Side-chain replacements in a minibinder against a GNAT domain protein

The target is an acetyltransferase (GNAT) domain-containing protein from Desulfovibrio litoralis.

Target sequence: MVILLIFSLAGKTKLSWNVAPTARGQGVAKKMLRAILPLLSGLIKAEIKKDNIASIKVAEATGMTLKTEQNGILFYELTKQ

Starting minibinder: DDNYTIEKRVKRAGNLRMVEVKLRMPKGEATLITIPAPEEDEEGEEISEDDIDFSFKNGKYRLRFRDYNKGGKIVEFEADSLEELYDKAKDYLQ

Structure prediction before any mutation:
């Protein structure tokens, strides 16, 4: 099971997702984000734990860019027009 | 009470099924989407509108959903702001 949380307020959107260990679904989560991201607009952010390699790969494969790292958390962004 | 509306919809994009919950308020819109992905069990799980609730009541935001990754247990989060609610849910998911 993949869970995606999309929270939007005031033109800011934050994403968080979880992929079951048995699903290890770089393909599934990637497909999900590729289907959803075109429907979003504005500044899209995601905060990903540094050791969550699967989620990092998904963010990068879907076009999100790493902007900063703080306290073991990677901050990814994507701006949609 | 506070002025808001809640809309739930089951939406599909190809093989993906989604429950979209929109909470609309004077200051903006908060949207929660949960998407079931096929597990290695493939077509065994279905997402229903009852698996997710998102509300604003008595000055507090509440998010409740069924976590199929942990045996279908119900989890709930409550917060005074949408940002805090997101942070709680994000910390649980990661």
């Amino acid at each position: 099971m993949v869970i995606l949380l999309i929270f939007s307020l005031a033109g800011k959107t934050k994403l968080s997702w979880n992929v079951a260990p048995t699903a290890r679904g770089q393909g599934v989560a990637k497909k999900m984000l590729r289907a959803i991201l075109p429907l979003l607009s504005g500044l899209i952010k995601a905060e990903i734990k540094k050791d969550n390699i699967a989620s990092i790969k998904v963010a990068e494969a879907t076009g999100m860019t790493l902007k900063t790292e703080q306290n073991g958390i990677l901050f990814y962004e994507l701006t949609k027009q | 009470d506070d002025n808001y509306t809640i809309e739930k919809r089951v939406k599909r994009a190809g093989n993906l099924r989604m429950v979209e919950v929109k909470l609309r308020m004077p200051k903006g819109e908060a949207t929660l989407i949960t998407i079931p992905a096929p597990e290695e069990d493939e077509e065994g799980e279905e997402i229903s509108e009852d698996d997710i609730d998102f509300s604003f009541k008595n000055g507090k935001y509440r998010l409740r959903f069924r976590d199929y990754n942990k045996g279908g247990k119900i989890v709930e989060f409550e917060a005074d702001s949408l940002e805090e609610l997101y942070d709680k849910a994000k910390d649980y998911l990661q």

Every structure and binding outcome here is a computed prediction, not a measurement.

The first trial makes the binder replacements I47M/Y86L, and is inferior by the score to the reference, the best design so far and for now the starting one. In the binder's helix, Y86 lies against target F7, K14, L15 and S16 and hydrogen-bonds to the L15 backbone, while loop residue I47 only grazes target M1. The variant cannot be placed reliably. Leucine has neither ring nor hydroxyl, so position 86 is the likelier cause.

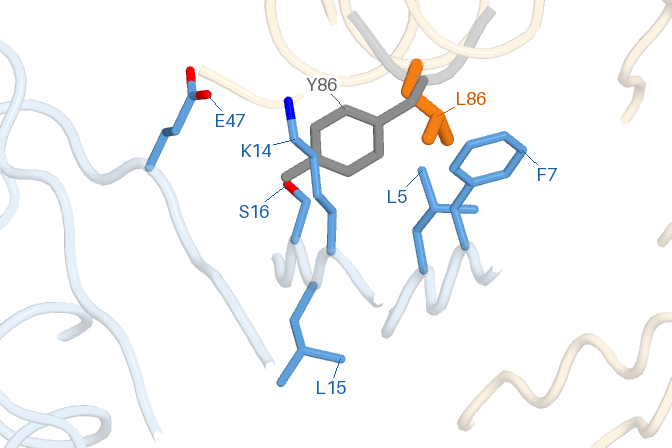
Y86L overlaid on the reference pose near target F7, K14, L15 and S16, with the old side chain gray, the new one orange and target residues blue. Only one of the repeated predictions is pictured each time, with dashes for its possible hydrogen bonds; the text follows the consensus of the predictions, so the two can differ.

Trial 2, T31F/Y86L, is also expected to be a weaker binder. T31, in the binder's third strand, only brushes target I6, F7 and S8, and the variant again has no dependable placement. The shared leucine adds to the suspicion about position 86, though the bulky F31 could contribute.

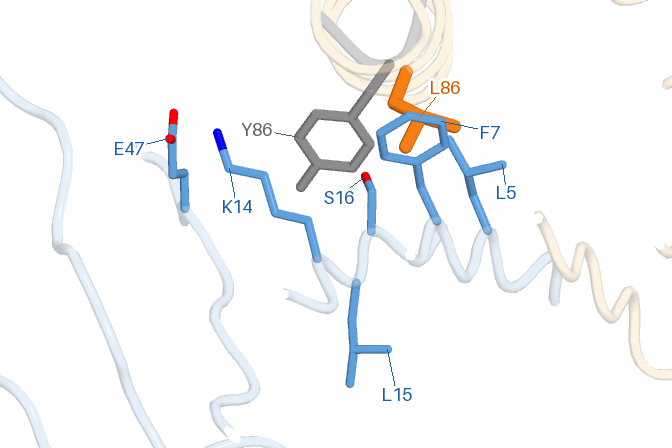
Y86L overlaid on the reference pose beside target L5, F7 and S16.

In trial 3, I35S/A89R is predicted to be deleterious. Binder I35 rests against M32 and I36 of the target's helix, and A89 sits at the fringe of target L5. No clear binding mode emerges. Both replacements bring polar groups to greasy surfaces, so either could be responsible.

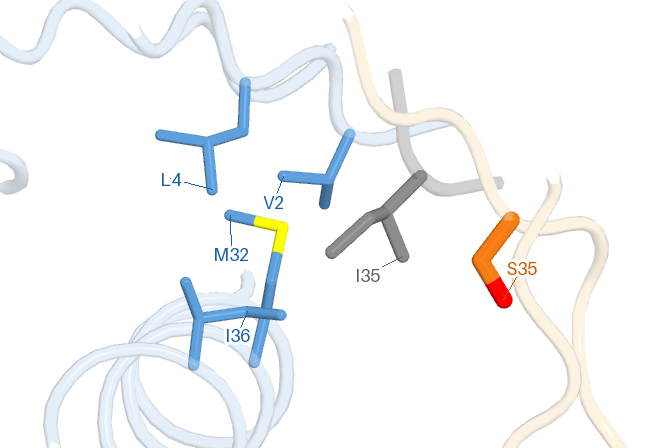
I35S overlaid on the reference pose among target V2, L4, M32 and I36.

Trial 4 introduces I35L/E83M, which is superior by the score and becomes the reference. L35 keeps the contact with target M32, lets go of I36 and forms a backbone hydrogen bond with V2. In the binder's helix, position 83 trades a salt bridge with target K14 for packing against F7 and K14. Binder F65 also reaches target I3. Better strand pairing and more nonpolar cover are both plausible reasons.

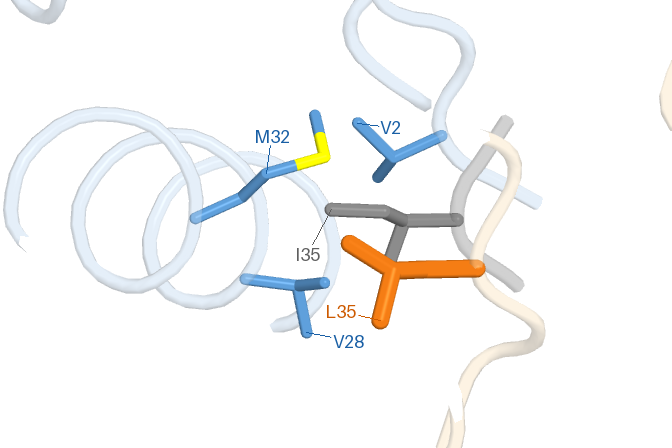
I35L near target V2, V28 and M32, with the old binder overlaid on the new pose.

With A30F alone, trial 5 is expected to be a much stronger binder, and the replacement is carried forward. In the reference, this third-strand alanine scarcely reaches target I6, whereas the phenylalanine lies against target L5. Binder Y86 also gains hydrogen bonds to target S16. The ring probably fills hydrophobic space that a methyl group leaves open.

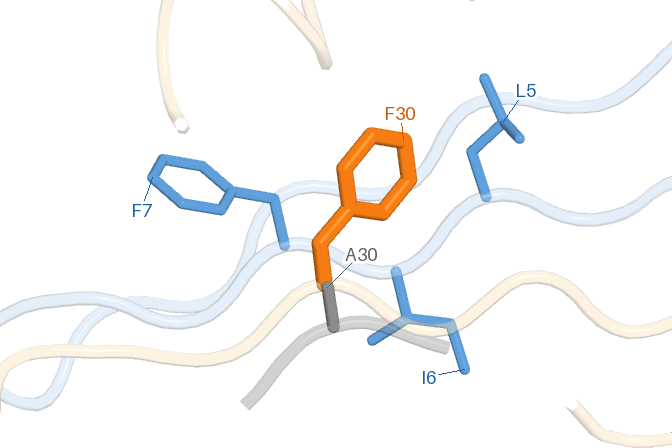
A30F beside target L5, I6 and F7.

Trial 6, F30Y/Y86A, is far inferior by the score. Binder F30 and Y86 both cover target L5, and Y86 extends over F7, K14 and S16. The variant has no trustworthy docked position. Alanine removes most of that cover, while tyrosine at 30 adds a hydroxyl near a nonpolar patch, and their effects cannot be separated.

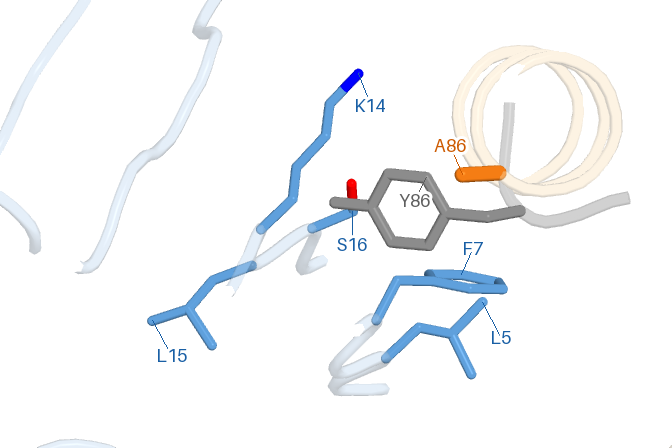
Y86A with target L5, F7, K14, L15 and S16.

The replacements of trial 7, P38W/Y86F, are predicted to be beneficial, giving a new reference. F86 loses the tyrosine's hydrogen bonds but spreads across target L5, F7, K14, L15 and S16, and binder Q94 now hydrogen-bonds to S16. In the loop after the third strand, W38 exchanges proline's contact with target V28 for a backbone hydrogen bond to R24. Neither replacement can take sole credit, but the hydroxyl at 86 appears dispensable.

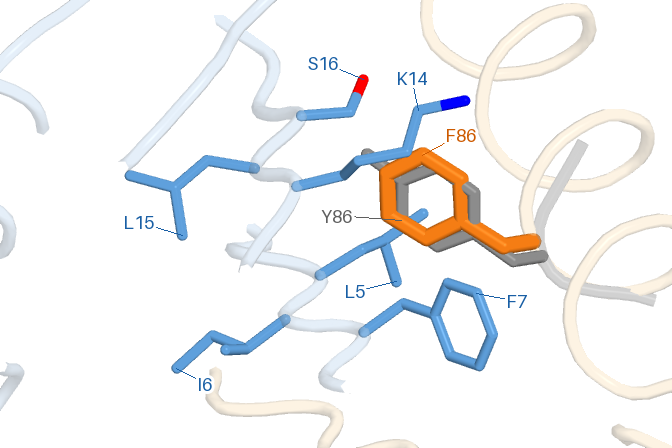
Y86F against target L5, F7, K14, L15 and S16.

For trial 8, T34M, the prediction is neutral, and the reference keeps its threonine. Both side chains touch target M1 and I3 from the third strand, but methionine gives up a hydrogen bond to the V2 backbone. Its larger nonpolar surface may roughly repay that loss.

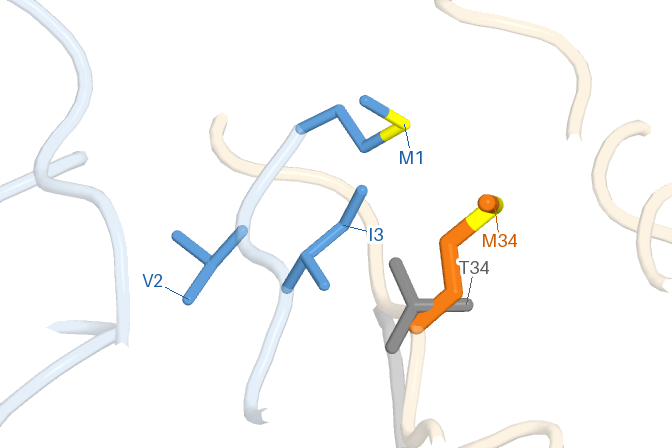
T34M next to target M1, V2 and I3.

Trial 9 brings K90Y/Q94N and is expected to be a far weaker binder. Binder K90 forms a salt bridge with target E47, and the terminal Q94 hydrogen-bonds to target S16 and leans on K49. The modelling finds no convincing complex for the variant. Tyrosine removes the charge and asparagine shortens the reach, and either could unsettle this polar edge.

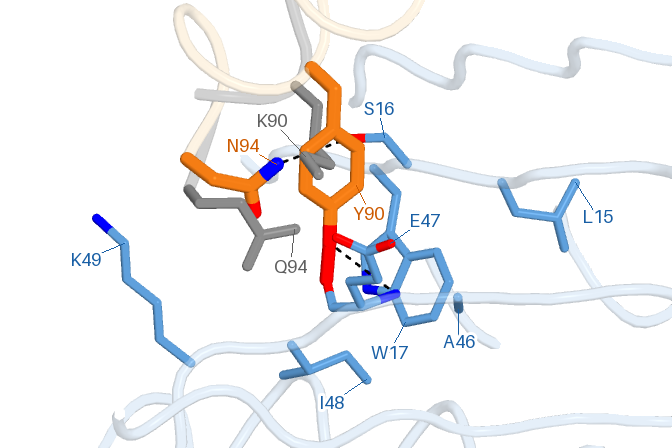
K90Y and Q94N near target S16, E47 and K49.

F30R/P36M, in trial 10, is predicted to be strongly deleterious. Arginine loses the phenylalanine's contact with target L5 and only skims S8. Binder P36 has little contact with the target, while M36 meets target L4, I6 and I36 and pairs with the L4 backbone. These contacts belong to a shifted pose, however, in which binder E29 loses its backbone bond to target S8, so they need not be gains.

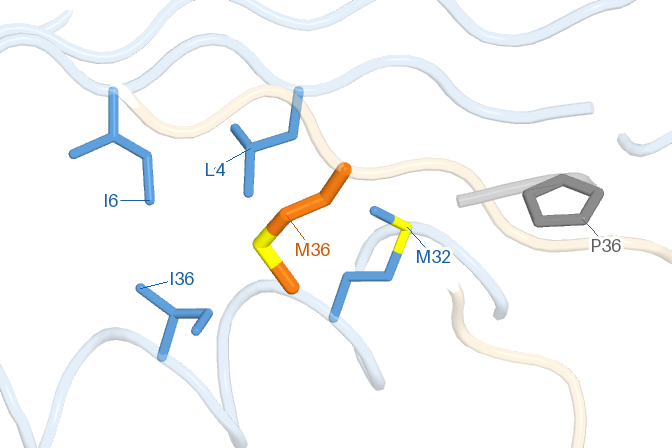
P36M near target L4, I6, M32 and I36, with the old binder overlaid on the new pose.

Trial 11 makes L16M/L32Y, which is far inferior by the score. L16, in the binder's second strand, touches target K31, and binder L32 nestles against target I3 and L5. The variant's placement is uncertain. A larger, partly polar tyrosine may crowd the strand interface, although the methionine is not ruled out.

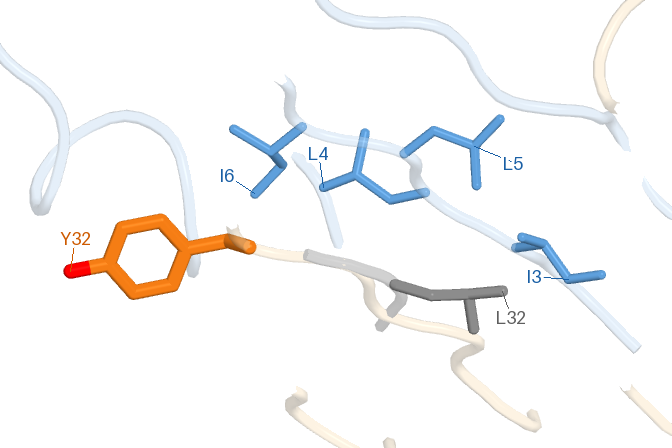
L32Y overlaid on the reference pose along target I3, L4, L5 and I6.

In trial 12, L16E/Q94Y is expected to be a much weaker binder. Glutamate could in principle pair with target K31, the leucine's neighbour, yet it makes no lasting contact, and binder M18 comes away from target I36. Y94 still touches target K49 but loses the hydrogen bond to S16. The cost could come from either site.

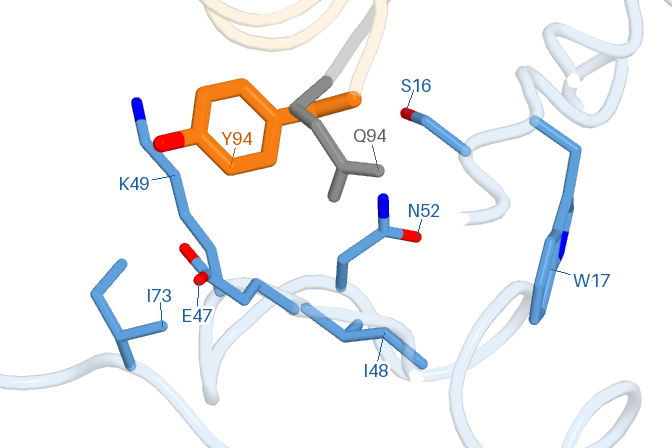
Q94Y near target S16, E47, I48 and K49.

Trial 13 takes P36M on its own, and it is predicted to be strongly deleterious. The proline only brushes target M1 and V28, and the methionine hardly reaches V2. Yet the pose shifts, separating binder E29 from target S8 and F30 from L5. Proline restricts the backbone, so its role may be to shape the loop that follows the pairing strand.

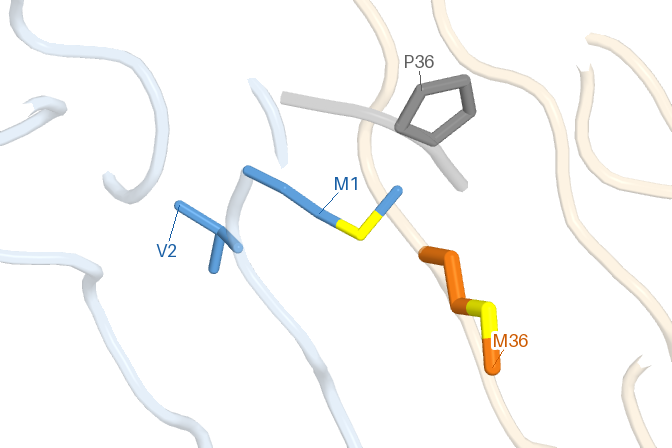
P36M beside target M1 and V2, with the old binder overlaid on the new pose.

The lone F30R of trial 14 is far inferior by the score. The contact with target L5 disappears, and arginine makes only glancing contact with S8 and L9. The binder shifts, losing the backbone bonds from E29 to target S8 and from T31 to target I6, despite a new salt bridge between its E39 and target K31. The ring at 30 seems to hold this end of the strand in register.

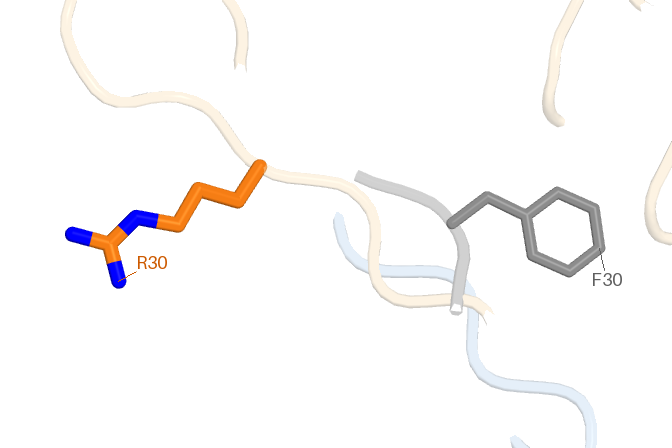
F30R with the old binder overlaid on the new pose and no target residue near enough to draw.

Trial 15, I33V/A37I, is expected to be a weaker binder. V33 keeps its backbone bond with target L4, but the shorter side chain no longer reaches target I36. In the binder's loop, I37 retains contact with target V28 but loses alanine's backbone bond to T22. Binder K90 also ends up near the like-charged target K14. Several small costs may add up.

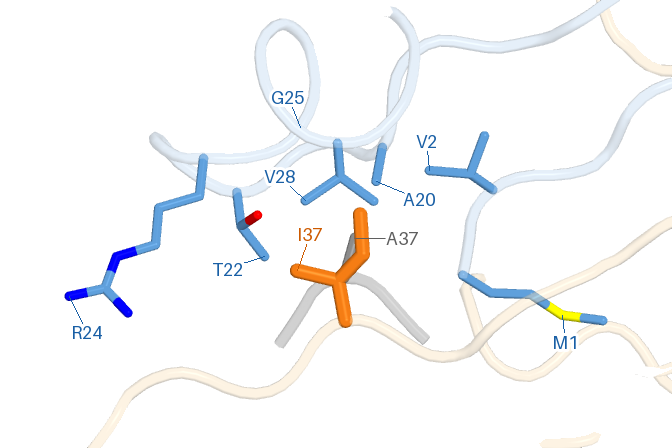
A37I near target T22, R24, G25 and V28.

In trial 16, F30A/I33T is predicted to be strongly deleterious, and no reliable complex results. Alanine undoes the gain of trial 5 by removing the ring from target L5. Threonine puts a hydroxyl where isoleucine meets target I36, which may add a further penalty.

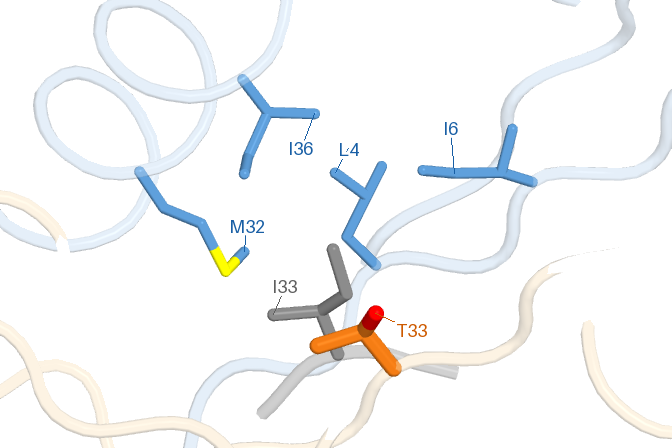
I33T overlaid on the reference pose among target L4, I6, M32 and I36.

Trial 17 is K27E/L93E, and is far inferior by the score. Near the end of the binder's helix, L93 sits among target I3, L5, W17 and N18, while loop residue K27 only skirts target S8, L9 and A10. Neither glutamate holds a consistent contact, and the binder's contacts around target M1 rearrange. Putting a charge at the largely hydrophobic site of L93 is the more likely problem.

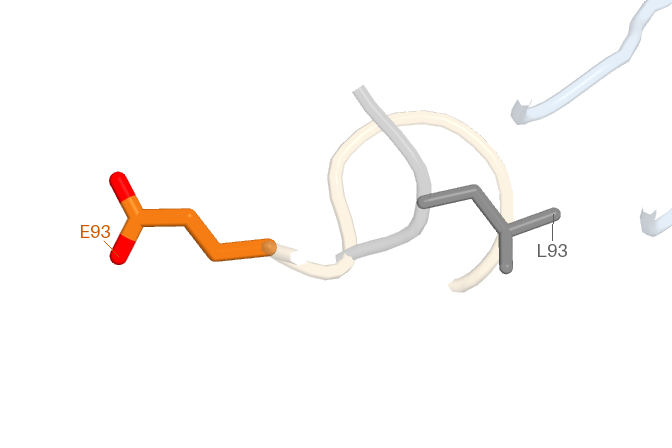
L93E with the old binder overlaid on the new pose and no target residue near enough to draw.

With E29R/F86L, trial 18 is expected to be a far weaker binder, and its docking is unresolved. Binder E29 pairs with target S8 through the backbone, which arginine could in principle also do. Leucine replaces the ring that spans target L5, F7 and K14 to S16. Every variant with leucine or alanine at 86 fares worse, which suggests an aromatic preference, though each also carries another replacement.

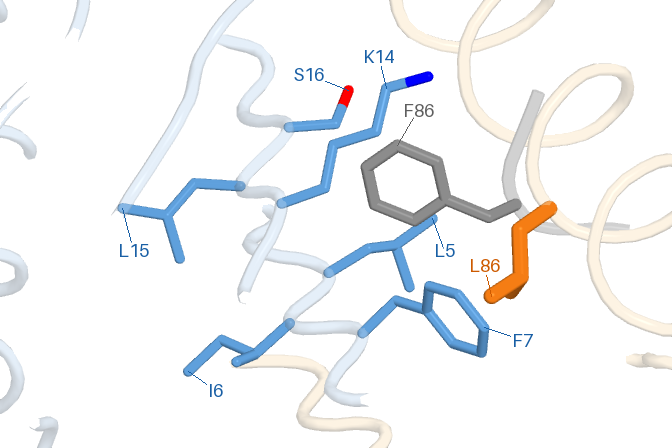
F86L with target L5, F7, K14, L15 and S16.

The best design overall is that of trial 7, carrying A30F/I35L/P38W/E83M/Y86F. It is expected to be a much stronger binder than the starting design, and its interface is modelled with confidence.

Final minibinder: DDNYTIEKRVKRAGNLRMVEVKLRMPKGEFTLITLPAWEEDEEGEEISEDDIDFSFKNGKYRLRFRDYNKGGKIVEFEADSLMELFDKAKDYLQ

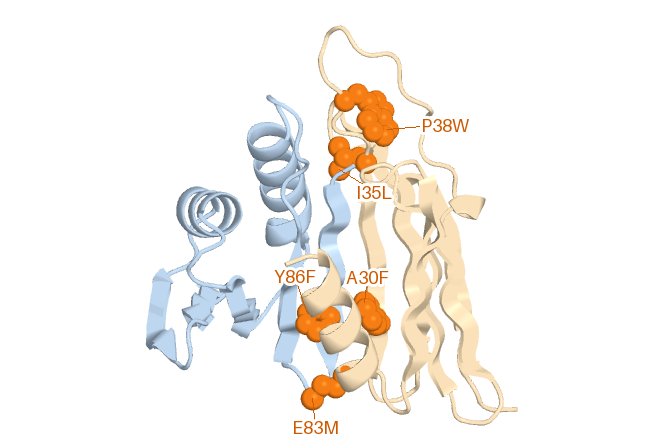
The final complex, with the target pale blue, the binder pale orange and side chains that differ from the start as orange spheres.

The predictions favor a binder that pairs with the target's first strand, through backbone bonds from binder positions 29, 31, 33 and 35 to target S8, I6, L4 and V2. Around that pairing they favor hydrophobic cover. Phenylalanine at binder position 30, against target L5, is the clearest single gain. The preferred design also has an aromatic ring at 86, leucines at 32 and 93 over target I3 and L5, and L82 and M83 against target F7. Facing the target's helix, it uses the nonpolar L16, M18, I33 and L35.

At the edges, the predictions favor keeping binder P36, a small residue at 37, K90 opposite target E47 and Q94 beside target S16, while position 34 accepts threonine or methionine. They argue most directly against arginine at 30 and methionine at 36. With less certainty, since these replacements come in pairs, they also argue against losing the ring at 86, enlarging 32, or placing polar or charged side chains at 16, 33, 35 and 93.